An arginine, set among the leucines of a largely hydrophobic helix, was the most distinctive residue of the binding site on the target, a methyltransferase type 11 domain-containing protein from the Nitrospinae/Tectomicrobia group. All structures and binding effects were computed, and none was measured.

Target sequence: MARILDVGSGWKQLPGAVRVDIRPQTKPHVCADLDVDRRKVRHFPFRDDAFDEVHALQVVDHFRNIVPVMEEIHRVAKPGARFVLTVAHVSSIYSWSDPVHHLHPTSRTFISFTDHPTRGGAYTRPLFRQRAFRFVFGRSLISLIPRLICLFSPWAYEKHFCWMFPANDMRFEFEVLK

Starting design, a 74-residue minibinder: MSAAERKKIKEAIEAFLNIVIEIAEAMIKELEKRLKKLDGDDNEDERERLENQIEEAKEIIDDATDMLKEVAKQ

Here is the predicted structure of the unmutated complex.
Amino acid sequence: MARILDVGSGWKQLPGAVRVDIRPQTKPHVCADLDVDRRKVRHFPFRDDAFDEVHALQVVDHFRNIVPVMEEIHRVAKPGARFVLTVAHVSSIYSWSDPVHHLHPTSRTFISFTDHPTRGGAYTRPLFRQRAFRFVFGRSLISLIPRLICLFSPWAYEKHFCWMFPANDMRFEFEVLK
Amino acid sequence: MSAAERKKIKEAIEAFLNIVIEIAEAMIKELEKRLKKLDGDDNEDERERLENQIEEAKEIIDDATDMLKEVAKQ
């Protein structure tokens, strides 16, 4: 049975997952502050290669420095583990409405953590391989426009149209490389 | 807003939704052609990407179709 880590789980309960959150009122399995200083490594309270899946859903934009968090996710995940990341897109009002958001990401923000041939490994060694990506839109009438644009080209959407037709979120699927 | 103005808005929304469906259907046909031309197991990532695009286009059609049904009720 796959072991799943849910980083910054909040109030939602991913079935079968080990839940980590700083807030004890959300009743996580582990209550910990995962927002670590760069020089304080190994701060996730888990052993190496412990999880088959890691989910960081709507959480990474709260970290003051995502580099040590991404390194710790990589450490606690098994080789080949599935890492799912969701986060508000830079064009989304939700990216800017929370006073504790420190990151306003684009589709390219996390490339530096991957094995991308020209942009990967900028701040770390390559930690991940990107397996999937999509923008997440609402289901309103007007949302059909950016959904069609993205069907032709996600790059064209983000470069030319995202400020007129914002995305709500982005969803990344990574494979852990070790 | 007058009844005549509401009717014109309804008709415009219906026309837009039908155009969305037509574009998405044309896109599915093009993506299916590309998928059929893809050879070998070495193209597994590209095959999955095309399959996901086709699924997304079908979801667009489904949502636009549901919206047409809702607009028709007014």

That arginine was R147, and its helix was preceded by a loop and a strand bearing further arginines. The binder faced this site through helices 1 and 2. Each round was compared with the baseline, the best design up to that point. Residues numbered above 130 belong to the target, and all others to the binder.

## Round 1: F16Y

F16, in binder helix 1, packed against target L141, L144 and I145. On our reading of the predictions, F16Y made no appreciable difference to binding, and it was not retained. Y16 kept that packing and hydrogen-bonded to the L141 backbone, while binder I23 lost contact with F152. The shared aromatic ring probably made the two residues interchangeable.

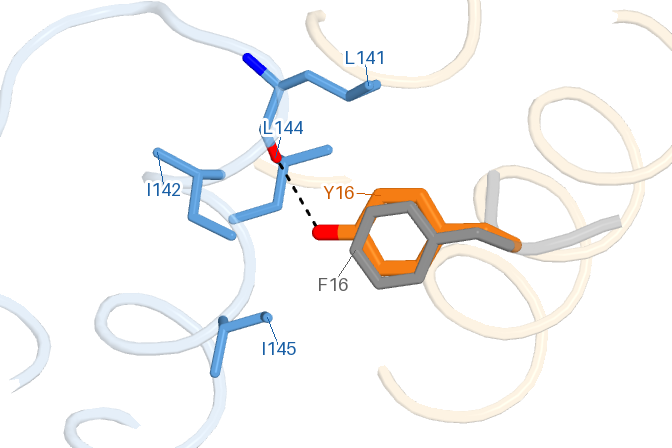
F16Y beside target L141, L144 and I145, with the old side chain in gray, the new one in orange and target residues in blue. Here and below, any dashes link polar atoms that lie close in one sampled model; the text counts only contacts that most of the models share.

## Round 2: Q53F

Q53, in helix 2, only grazed target L151. In the Q53F variant, predicted recognition of the target was poorer than in the baseline. The complex could not be modelled with confidence, so the cause remained uncertain, although a rigid ring may have fitted badly near the end of the target helix.

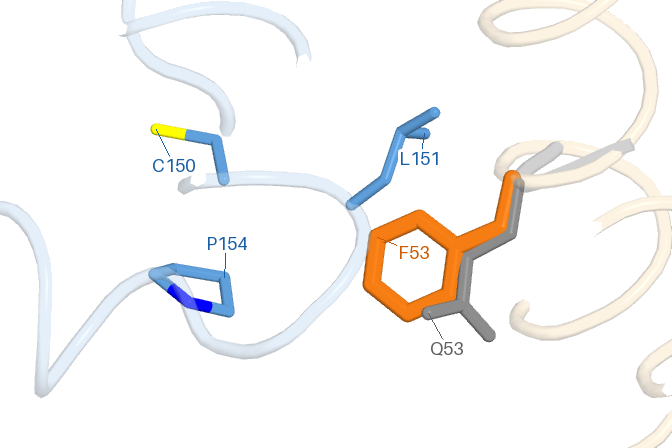
Q53F with target C150, L151 and P154.

## Round 3: D62A

D62, in helix 2, had no stable contact with the target. D62A appeared inconsequential for predicted binding, and the baseline stood. A62 made no contact either, as expected of a position outside the interface.

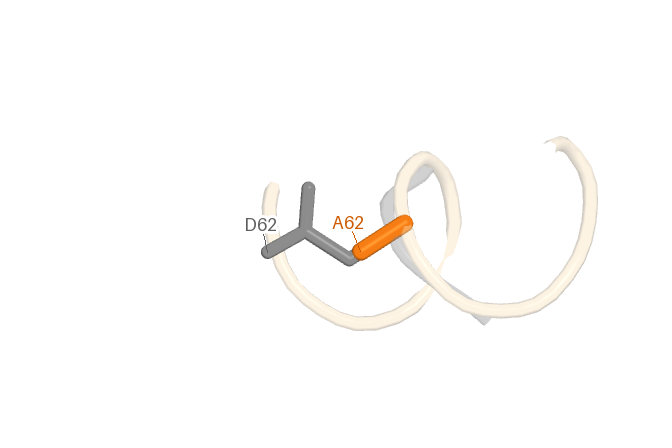
D62A, with no target residue near enough to be drawn.

## Round 4: N52Q

N52, in helix 2, likewise made no lasting contact. With N52Q, the binder was predicted to engage the target more readily, and this variant became the baseline. Q52 hydrogen-bonded to the backbone of F133 in the target strand, and binder E56 now packed against R134. The extra methylene presumably brought the amide within reach of the strand.

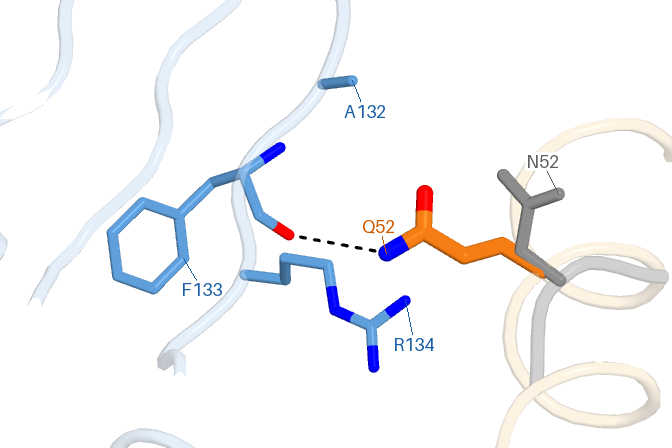
N52Q with target A132, F133 and R134.

## Round 5: E48K

E48, in helix 2, brushed target R131. Modelled in complex with the target, the E48K variant was seemingly a stronger binder, and the substitution was carried forward. K48 formed no persistent contact, so the contacts did not explain the gain.

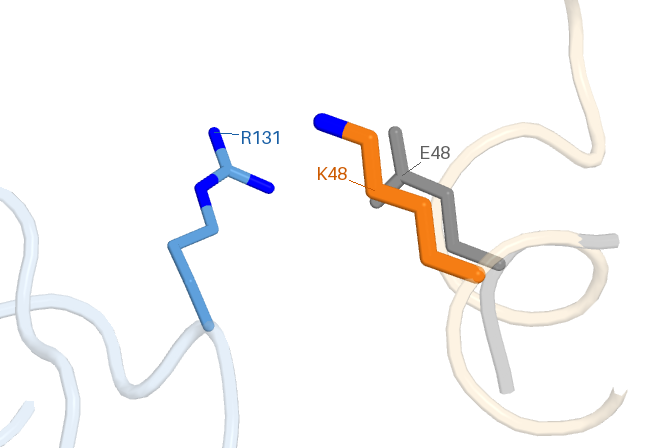
E48K with target R131.

## Round 6: A64Y

A64, in helix 2, lay in marginal contact with target L144. We read A64Y as a large loss for predicted binding, and it was discarded. No reliable binding geometry emerged. Alanine sat between the interface residues I60 and M67, where there was probably too little room for a tyrosine ring.

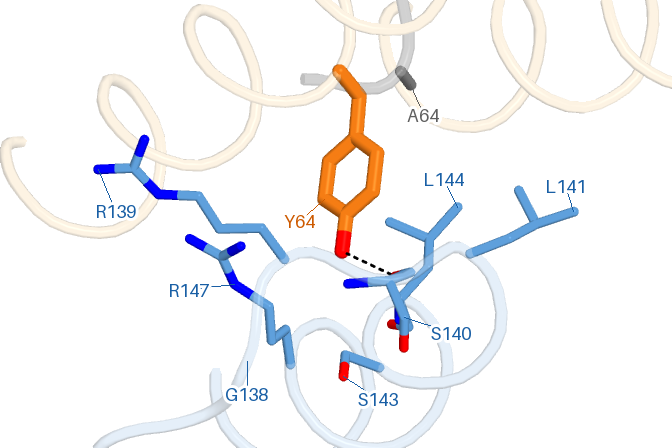
A64Y with target R139, S140, L141, L144 and R147.

## Round 7: F16I

The baseline still carried F16, resting on target L141, L144 and I145. In the F16I variant, computed recognition fell below that of the baseline. I16 made no sustained contact, and binder I13 lost its packing on L141. Since tyrosine had been tolerated, the position seemed to need the reach and broad face of an aromatic ring, which the shorter, branched isoleucine lacked.

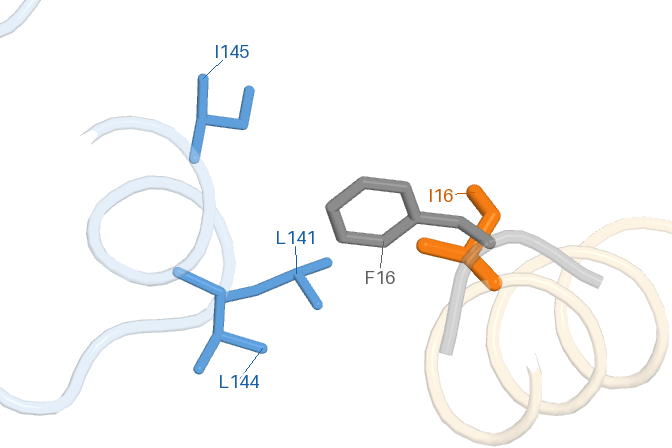
F16I with target L141, L144 and I145.

## Round 8: D45A

D45, in helix 2, formed a salt bridge with target R131. D45A appeared detrimental to predicted binding and was not kept. A45 had no stable contact, suggesting that the charge pair had helped secure this end of the helix to the target strand.

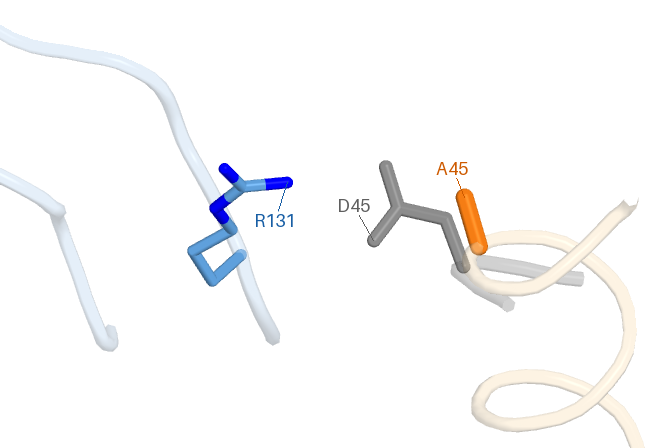
D45A with target R131.

## Round 9: I60A

I60, in helix 2, packed against target R147, L148 and L151. Carrying I60A, the binder was predicted to bind less readily, and the baseline was unchanged. A60 only skimmed L144 and R147. A methyl group probably could not fill the space between the leucines and the aliphatic stem of the arginine.

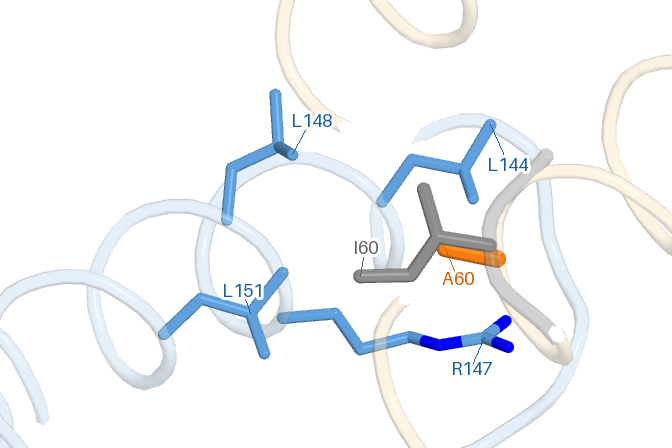
I60A with target L144, R147, L148 and L151.

## Round 10: M27A and Q53K

M27, in helix 1, packed against target L151 and F152, while Q53 in the current baseline hydrogen-bonded to the L151 backbone. The variant combining M27A and Q53K was modelled as a stronger binder and became the baseline. A27 kept contact with F152 only, and K53 hydrogen-bonded to the backbones of both C150 and L151. Lysine may have suited the free carbonyls near the end of the target helix, but neither substitution was tested alone, so the gain could not be assigned to either.

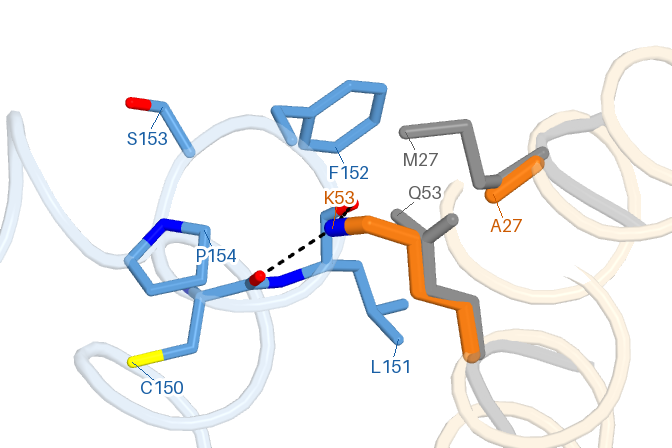
M27A and Q53K with target C150, L151, F152 and P154.

## Round 11: E56D

E56, in helix 2, both packed against target R134 and formed a salt bridge with it. We judged E56D neutral for predicted binding, and E56 was retained. D56 kept the salt bridge without the packing. Also lost were the hydrogen bonds from Q52 to F133 and from K53 to C150, and a salt bridge between binder E59 and R134. Preserving the charge at position 56 may have sufficed, although the contacts did not show why these losses cost so little.

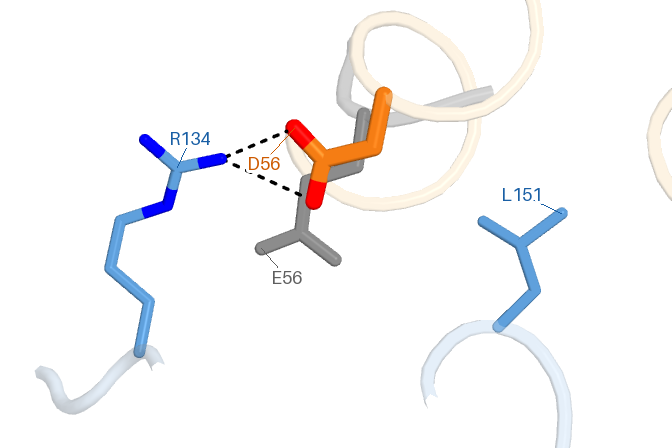
E56D with target R134 and L151.

## Round 12: I60T

I60 remained seated against target R147, L148 and L151. In the I60T variant, recognition was predicted to be weaker than in the baseline, which was kept. T60 made only glancing contact with L144, R147 and L148, and K53 lost its bond to C150. Threonine preserved the branching of isoleucine but was smaller and more polar. Together with I60A, this pointed to a need for nonpolar bulk.

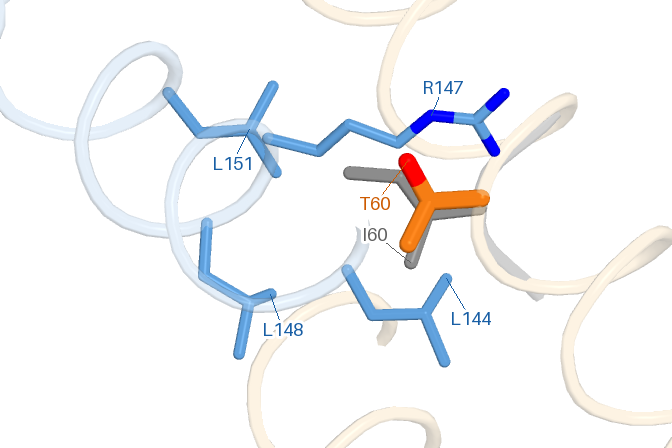
I60T with target L144, R147, L148 and L151.

## Round 13: V20A and K53S

V20, in helix 1, packed against target L144 and L148, and K53 bonded to the C150 and L151 backbones. Together, V20A and K53S appeared to leave predicted binding unchanged, and neither was adopted. A20 and S53 merely grazed L148 and L151, respectively, while R134 lost its packing with E56 and its salt bridge with E59. The contacts did not account for this tolerance. Neither original side chain seemed indispensable, although opposing effects could not be excluded.

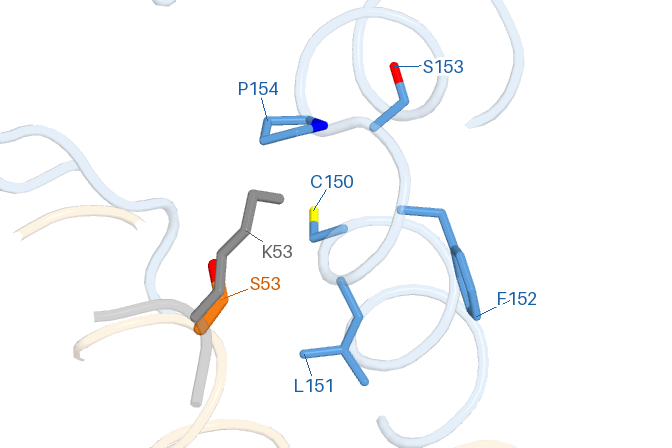
K53S with target C150, L151, F152 and P154.

## Round 14: L17Y

L17, in helix 1, packed against target L141. With L17Y, the binder was expected to engage the target less readily, and the substitution was dropped. Y17 contacted both L141 and L144, but binder M67 lost its packing on those same residues. The ring had probably displaced the methionine without making up for it.

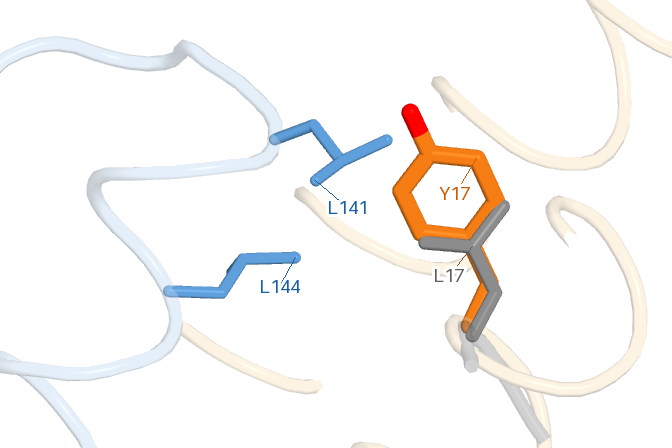
L17Y with target L141 and L144.

## Round 15: Q52F

Q52 hydrogen-bonded to the backbone of target F133. The modelled Q52F variant was seemingly a weaker binder, and the baseline stood. F52 packed against R134 but could not supply the hydrogen bond. E56 lost both its packing and its salt bridge with R134, and K53 lost its bond to C150. Because E56D had shed the F133 and C150 bonds without penalty, disruption of the charge pairing at R134 was a plausible cause.

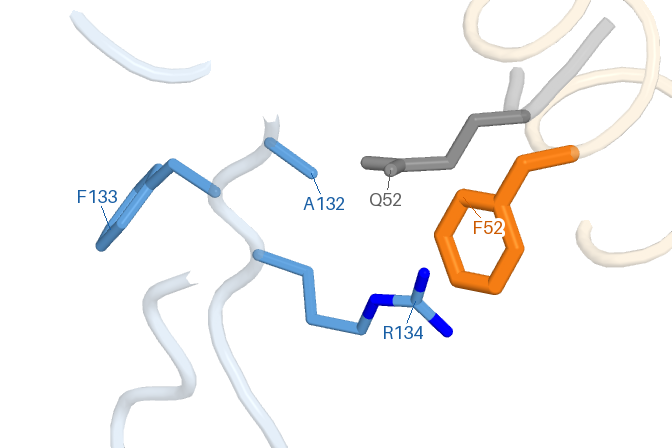
Q52F with target A132, F133 and R134.

## Final design and site preferences

The best design was that of round 10, carrying M27A, E48K, N52Q and Q53K. It was predicted to bind far better than the starting design, and its interface was modelled with confidence.

Final sequence: MSAAERKKIKEAIEAFLNIVIEIAEAAIKELEKRLKKLDGDDNEDERKRLEQKIEEAKEIIDDATDMLKEVAKQ

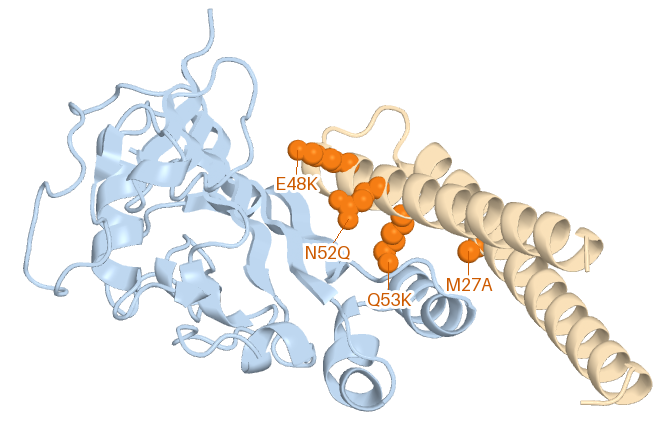
The final complex, with the target in pale blue, the binder in pale orange and side chains that differ from the start as orange spheres.

The predictions favored a closely fitted nonpolar face against the target helix. This meant an aromatic ring at binder position 16 over L141, L144 and I145, isoleucine at 60 against R147, L148 and L151, leucine at 17 beside M67, and a small residue at 64. I13, V20, I23, A27 and A57 completed that face.

Around it, the predictions favored acidic partners for the target's arginines: D45 for R131 and either glutamate or aspartate at 56 for R134. E59 and D63 also formed salt bridges, the latter with R139 and R147, but were not varied. Glutamine was preferred at 52, within reach of the strand backbone, as was lysine at 48, for unclear reasons. Position 53 accommodated polar side chains of differing length. The changes to avoid, according to the models, were shrinking the side chain at 16 or 60, removing the charge at 45, and placing an aromatic ring at 17, 52, 53 or, above all, 64.